# A minibinder for ribosomal protein L30, step by step

The target is the bacterial 50S ribosomal protein L30: MSGVNKTNGGVIAHALQRLRNQYGFKGSDKEARRLLGICRKVAGNTDKILISSKSLKAHGISAEKLKKLGIPDGKLFAIISRGVVISVMEVAEFRKRNK

The starting design is an 86-residue minibinder: SRPRRNLINLLRIARKYGLPEELRRRLAGVNFGDDDLVPAQVHQILARYIDKHPEYRDAAIRFLREFLRRKGTPRQIAEDFVRALQ

Predicted starting complex, target first:
């Protein structure tokens, strides 16, 4: 059981910084880590997940909650690698990088 | 230009650390248009590759650490990326 989640609950600081600096996240760091941690759990073994109320409703993240946090519903991906959220980017930005 | 220079440097470091040709070809696809998004692209490419070829795990880790250092990624952030690859 060694080494797993050493990156503060499976979300690295780079992801938090992007969420705050690029997308105007209005919550605390604790709230950002909780949101992205939920994304990690919902994503399972996939390498990205759409940050949306549709994807996250079962874990208490509604469209109203996303709006209050300043997150455009369904417009951002959480980027995951080896079970860790390592970045956040717009769907449009992701598509340019993965064409 | 800066993006082309950065790609050349990425591939030079990858060769120096003994990364196999297939992995280097995948790394050649990294888009340096938004510099802030480069570490995540590199990380995912490395992670997918070493999941299937675990004998390259140590080399990929050493490569990532050096690449981020030379790229100028803040030490704390670079260490987080490296730890997430381990």
């Amino acid at each position: 059981m060694s080494g797993v989640n050493k990156t503060n609950g499976g979300v690295i600081a780079h992801a938090l910084q992007r969420l705050r600096n690029q997308y105007g996240f209005k919550g605390s760091d604790k709230e950002a880590r909780r949101l992205l941690g939920i994304c990690r759990k919902v994503a399972g073994n996939t390498d990205k997940i759409l940050i949306s109320s549709k994807s996250l409703k079962a874990h208490g993240i509604s469209a109203e909650k996303l709006k209050k946090l300043g997150i455009p519903d369904g417009k951002l991906f959480a980027i995951i690698s080896r079970g860790v959220v390592i970045s956040v980017m717009e769907v449009a930005e992701f598509r340019k990088r993965n064409k | 230009s800066r993006p082309r220079r950065n790609l050349i440097n990425l591939l030079r470091i990858a060769r120096k650390y003994g990364l196999p040709e297939e992995l280097r070809r995948r790394l050649a696809g990294v888009n340096f248009g938004d510099d802030d998004l480069v570490p995540a692209q590199v990380h995912q490419i490395l992670a997918r590759y070493i999941d299937k070829h675990p004998e390259y795990r140590d080399a990929a880790i050493r490569f990532l650490r050096e690449f981020l250092r030379r790229k100028g990624t803040p030490r704390q952030i670079a260490e987080d990326f490296v730890r997430a690859l381990q």

The site on the target includes Ala13, His14, Arg18, Glu93 and Arg97 in helices, Ser81, Val84, Ile86, Ser87 and Met89 in strands, and Ile12 and Arg82 in loops. The binder meets it mainly with its third and fifth helices. Each step is compared with the parent, meaning the best design so far. All structures and binding changes here come from a computational model, and none is measured.

## The binder's third helix near target Arg18 and Arg97

What happens when D36E lengthens an acidic side chain in the third helix?

The substitution is expected to reduce affinity, and the parent stays. Binder Asp36 forms a salt bridge with target Arg18 and a backbone hydrogen bond with target His14. Glu36 keeps both and adds a hydrogen bond to target Gln22, so the contacts do not explain the decline.

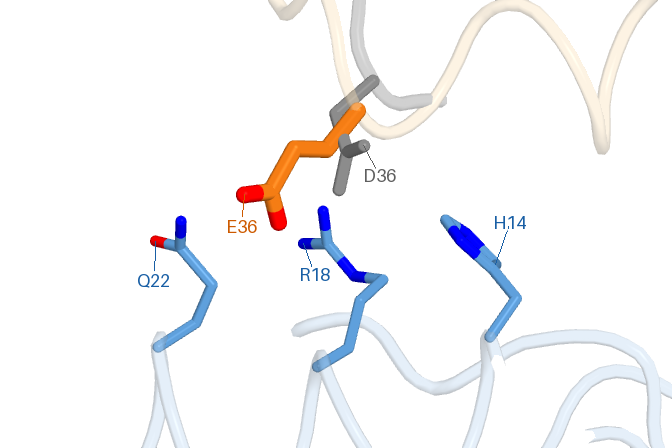
D36E is shown near His14, Arg18 and Gln22, with the old side chain in gray, the new one in orange and the target's residues in blue. Dashes in these pictures mark polar contacts in a single prediction; the text goes by what most predictions agree on, which may be fewer bonds.

How does L37E, which trades a hydrophobic side chain for a charged one, compare?

It is a better predicted binder and becomes the parent. Binder Leu37 rests against target Arg18, Met89 and Glu93. Glu37 still lies against Arg18 and Met89, but also forms salt bridges with target Arg18 and Arg97 and hydrogen bonds with target His14 and Ser87. A carboxylate probably suits this basic, polar patch because it can pair with groups that leucine only covers. Nearby, binder Gln44 loses its hydrogen bonds to the target backbone and settles against target Ile86, while binder Ala40 eases away from that residue.

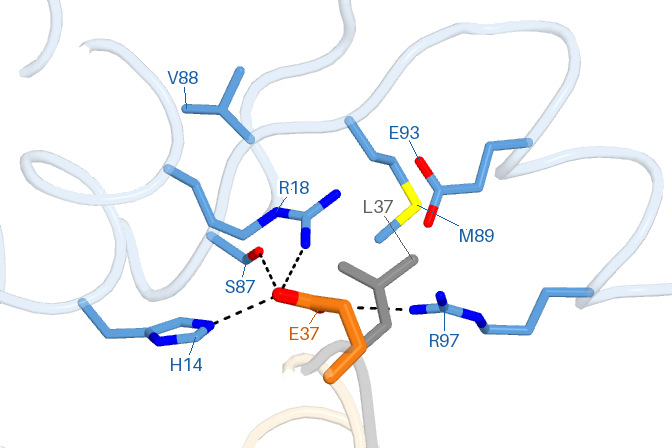
L37E is shown with target His14, Arg18, Ser87, Met89, Glu93 and Arg97.

What does a large aromatic ring do in Q41W?

Predicted affinity is essentially unchanged, so Gln41 stays. Binder Gln41 lies against target Arg97, and Trp41 does the same while also reaching target Asn98. Tryptophan can stack well on arginine, but the extra surface brings no evident benefit here.

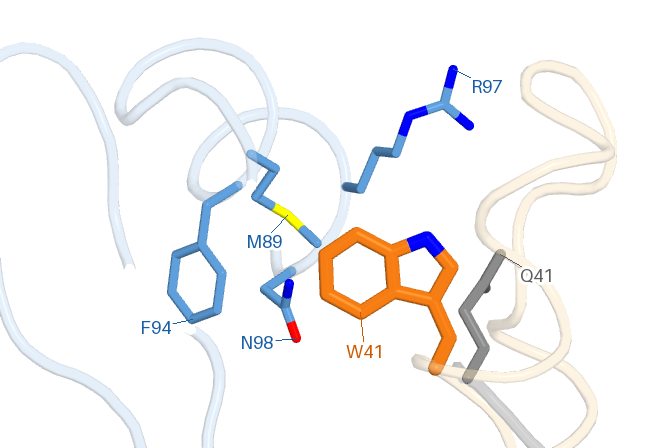
Q41W is shown with target Met89, Phe94, Arg97 and Asn98.

## The target's strands and their flanks

How do A40V, H43Y and Q76E fare together?

The combination is expected to enhance affinity, and all three substitutions pass into the new parent. Binder Ala40 only grazes target Ile86 and Ser87, whereas Val40 fills in against both and against target His14. Binder Tyr43 keeps the hydrogen bond to target Ser81 and the contact with Ile86 that His43 has, and also presses against Ser81. Binder Glu76 rests on target Ala13, where Gln76 has no lasting partner.

Closer packing may outweigh the accompanying losses, which are the salt bridge from binder Arg48 to target Asp47 and the contact of binder Phe81 with target Ile86. The gain cannot be assigned to any one substitution.

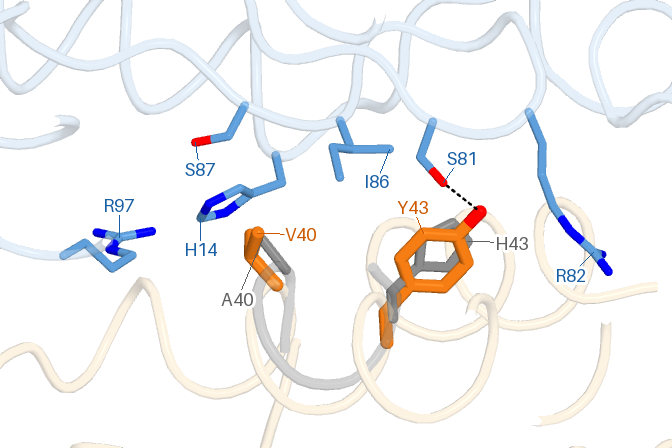
H43Y and A40V are shown with target His14, Ser81, Ile86 and Ser87.

What is the effect of D51E, beside the target's Arg82 loop?

The variant is a poorer predicted binder, and Asp51 is retained. Binder Asp51 forms a salt bridge with target Arg82, while Glu51 finds no stable partner despite having the same charge. The longer side chain may place its carboxylate poorly, although the lost bridge need not be the whole explanation.

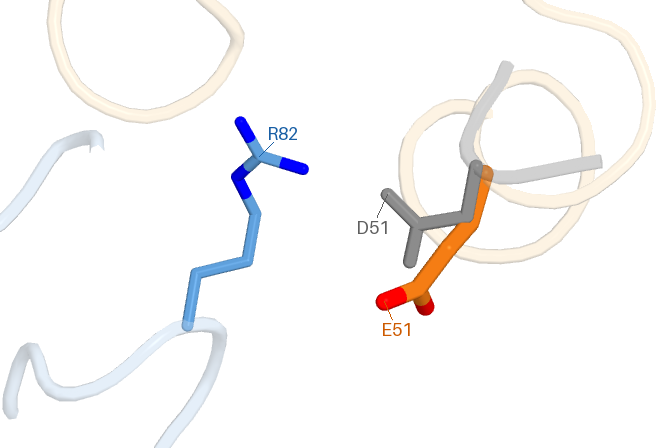
D51E is shown with target Arg82.

What follows when E76N puts a shorter, neutral residue in the fifth helix?

It is predicted to be tolerated, with no clear gain, so the parent keeps Glu76. Binder Glu76 sits against target Ala13, which Asn76 hardly reaches. This suggests that neither the charge nor that contact matters much.

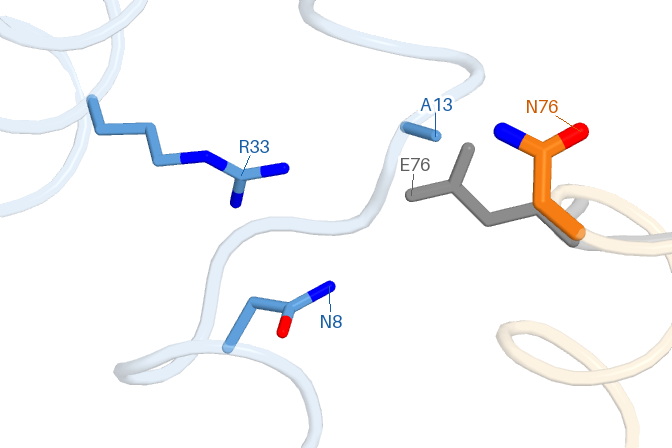
E76N is shown with target Asn8, Ala13 and Arg33.

How does the design respond when Y43L replaces a ring with an aliphatic side chain?

The variant is expected to be a much weaker binder and is set aside. Binder Leu43 still touches target Ile86, but it lacks both the hydrogen bond and the packing that Tyr43 has with target Ser81. Binder Glu76 and Ile77 also lose their hold on the target's Ala13–His14 stretch. New contacts with target Arg82 and Asp47 do not compensate, so hydrophobic contact alone seems insufficient at position 43.

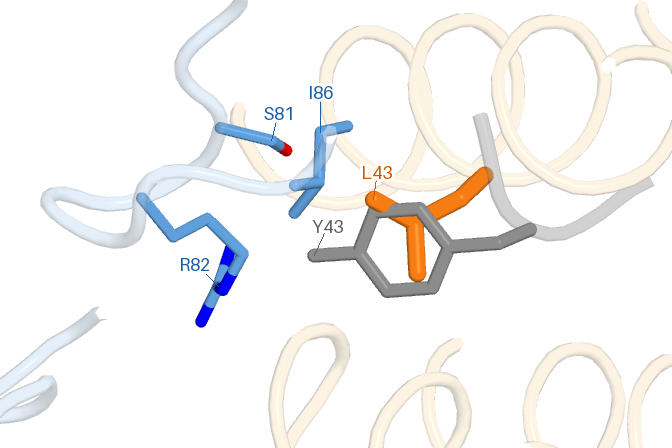
Y43L is shown with target Ser81, Arg82 and Ile86.

What comes of A84M, near the end of the fifth helix?

It is predicted to be advantageous, and Met84 joins the parent. Binder Ala84 only brushes target Thr7, Ile12 and Arg82. Met84 packs against target Ser81 and Val84 and makes a backbone hydrogen bond with Arg82. Its long, flexible, nonpolar side chain probably fills space that alanine leaves open. Elsewhere, binder Asp34 gains a salt bridge with target Arg18, and binder Val40 slips off target Ile86.

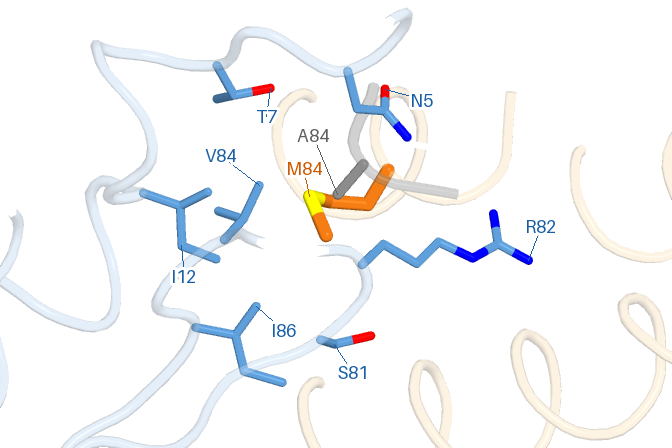
A84M is shown with target Thr7, Ile12, Ser81, Arg82 and Val84.

Where does Y43W, with its larger ring system, leave the design?

It scores far below the parent, which keeps Tyr43. Binder Trp43 lies against target Ser81 and Arg82, but loses the hydrogen bond to Ser81 and the contact with target Ile86. Binder Met84 also parts from target Ser81, and binder Val40 from target Ser87. The bulkier ring appears to sit differently and disturb its neighbors, so being aromatic is not enough.

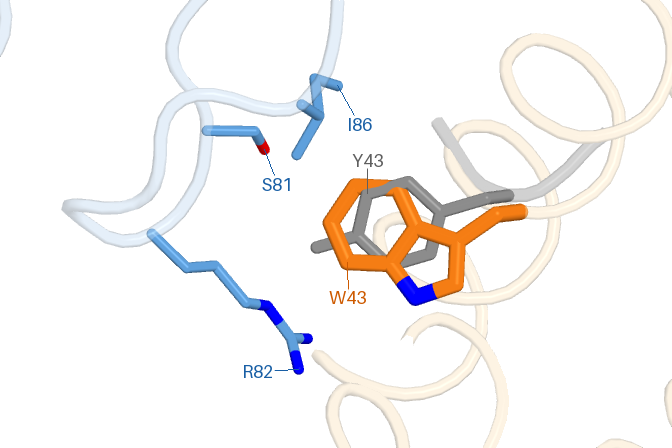
Y43W is shown with target Ser81, Arg82 and Ile86.

## Along the binder's third and fifth helices

What happens when E37D shortens the acid between the target's arginines?

Affinity is expected to fall, and Glu37 remains. Binder Asp37 keeps the salt bridge with target Arg97 but loses the one with target Arg18, along with the hydrogen bonds to target His14 and Ser87. A new hydrogen bond from binder Gln44 to Arg97 does not make up for this. Taken with the leucine comparison, the result suggests that position 37 needs both negative charge and reach.

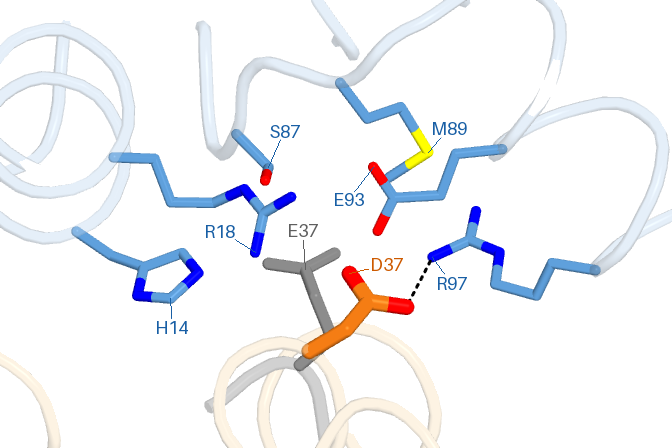
E37D is shown with target His14, Arg18, Ser87 and Arg97.

What is the joint effect of D36S, D80E and M84A?

The set is predicted to be highly damaging and is discarded. Binder Ser36 has a hydrogen bond to target Arg18 in place of the aspartate's salt bridge, and no longer rests on target His14. Binder Glu80, like Asp80, touches target Ile12 and hydrogen-bonds to the backbone of target Ala13, and it adds a hydrogen bond to target Asn8. Binder Ala84 gives up the methionine's contacts with target Ser81 and Val84 and its backbone bond with target Arg82. Undoing A84M probably contributes, given that substitution's effect alone, but this step cannot apportion the loss.

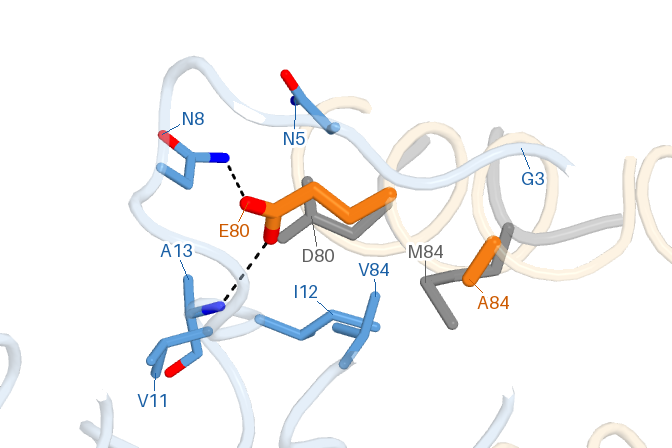
D80E and M84A are shown with target Asn8, Ile12, Ala13 and Val84.

How does V40H, a polar ring facing the target's strands, compare?

It scores about level with the parent, so Val40 stays. Binder Val40 touches target His14 and Ser87. His40 keeps Ser87, exchanges His14 for target Ile79 and Ile86, and hydrogen-bonds to target Arg97. Meanwhile, binder Asp34 loses its salt bridge with target Arg18, and binder Gln44 leaves target Ile86. These gains and losses may roughly cancel.

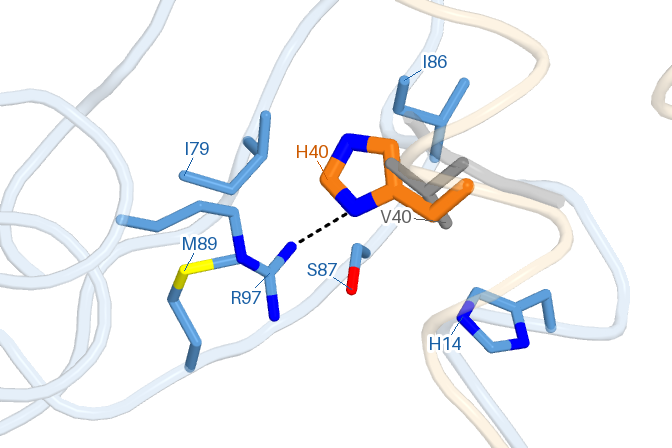
V40H is shown with target His14, Ile79, Ile86, Ser87 and Arg97.

What do I77L, D80E and Q86E do as a group?

They give a poorer predicted binder, and none is carried forward. Binder Ile77 covers target Ala13 and His14, while Leu77 reaches only His14. Binder Glu80 repeats the contacts of Asp80, and Glu86 at the binder's tip merely skims target Arg82, where Gln86 has no settled contact. Binder Glu76 also comes away from target Ala13, and binder Phe81 from target His14. Looser packing along the fifth helix is a plausible cause, though no single substitution can be blamed.

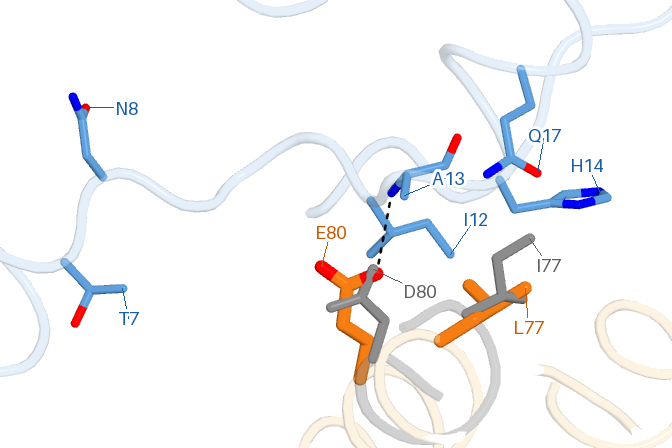
D80E and I77L are shown with target Ile12, Ala13 and His14.

## Around target Ser81, Arg82 and Arg18

How does Y43L fare now that the parent carries Met84?

It is again expected to reduce affinity sharply, and Tyr43 stays. Binder Leu43 keeps only the contact with target Ile86, and binder Ile77 once more loses target His14. Although binder Met84 also packs against target Ser81 in this parent, it does not appear to stand in for the tyrosine.

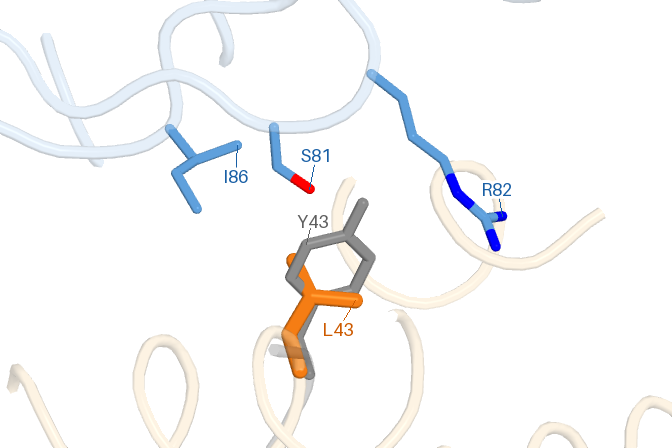
Y43L is shown with target Ser81, Arg82 and Ile86.

What results from combining D36N, Q41M and D51V?

Predicted binding holds about steady, and the parent is unchanged. Binder Asn36 hydrogen-bonds to target Arg18 instead of forming a salt bridge and leaves target His14, while binder Asp34 loses its own bridge to Arg18. Binder Met41 lies against target Arg97 as Gln41 does, and binder Val51 abandons the salt bridge with target Arg82.

These bridges therefore look dispensable in this combination, though the substitutions could be offsetting one another. Since Val51 and Glu51 both lack the Arg82 bridge, its loss alone is a doubtful explanation for the D51E result.

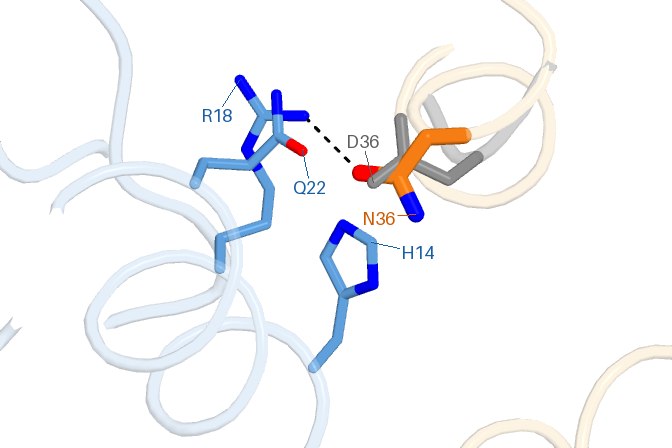
D36N is shown with target His14, Arg18 and Gln22.

What happens when Y43S offers a hydroxyl without a ring?

This variant is a far poorer predicted binder and is not kept. Binder Ser43 makes no lasting contact with the target, presumably because it is too short to reach target Ser81 or Ile86. Leucine, tryptophan and serine all lose the hydrogen bond to Ser81, which suggests that position 43 needs a polar group held at the right distance and angle.

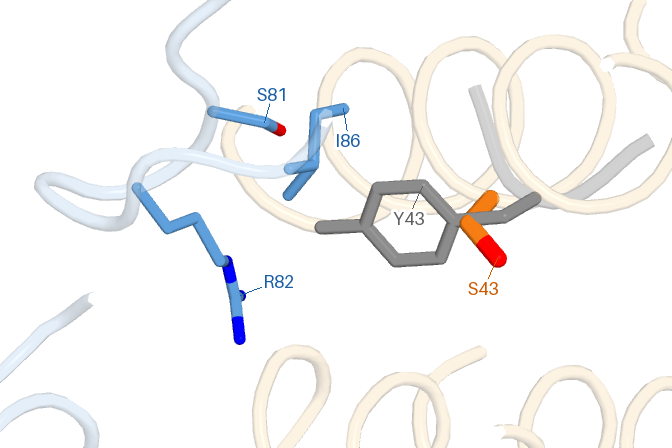
Y43S is shown with target Ser81, Arg82 and Ile86.

## The whole interface

The best design overall carries L37E, A40V, H43Y, Q76E and A84M. It is expected to be a much stronger binder than the starting design, and its interface is predicted with confidence.

Its sequence is: SRPRRNLINLLRIARKYGLPEELRRRLAGVNFGDDDEVPVQVYQILARYIDKHPEYRDAAIRFLREFLRRKGTPREIAEDFVRMLQ

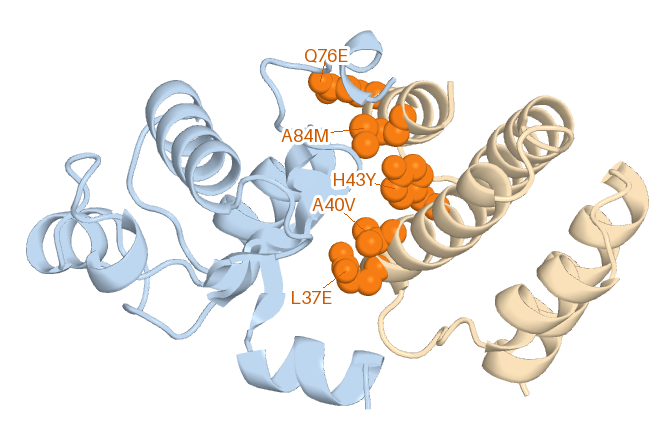
The final complex is shown with the target in pale blue, the binder in pale orange and the side chains that differ from the start as orange spheres.

What does this target want from a binder?

The predictions favor an interface built on binder positions 37, 43 and 84. At 37 they favor glutamate, long enough to pair with target Arg18 and Arg97 while hydrogen-bonding to target His14 and Ser87. At 43 they favor tyrosine, which bonds to target Ser81 while lying against target Ile86, as the starting histidine also does. At 84 they favor methionine, whose long nonpolar side chain reaches target Ser81 and Val84.

In support, the best design keeps binder Ile77, Asp80 and Phe81 against the target's Ile12–His14 stretch, although these are never varied alone. Binder positions 40, 41 and 76 appear more permissive.

The predictions argue against leucine, tryptophan or serine at binder position 43, leucine or aspartate at 37, and alanine at 84. They also disfavor lengthening binder Asp36 or Asp51 to glutamate. On this surface, the modelled preference depends on a side chain's length and shape as well as its charge.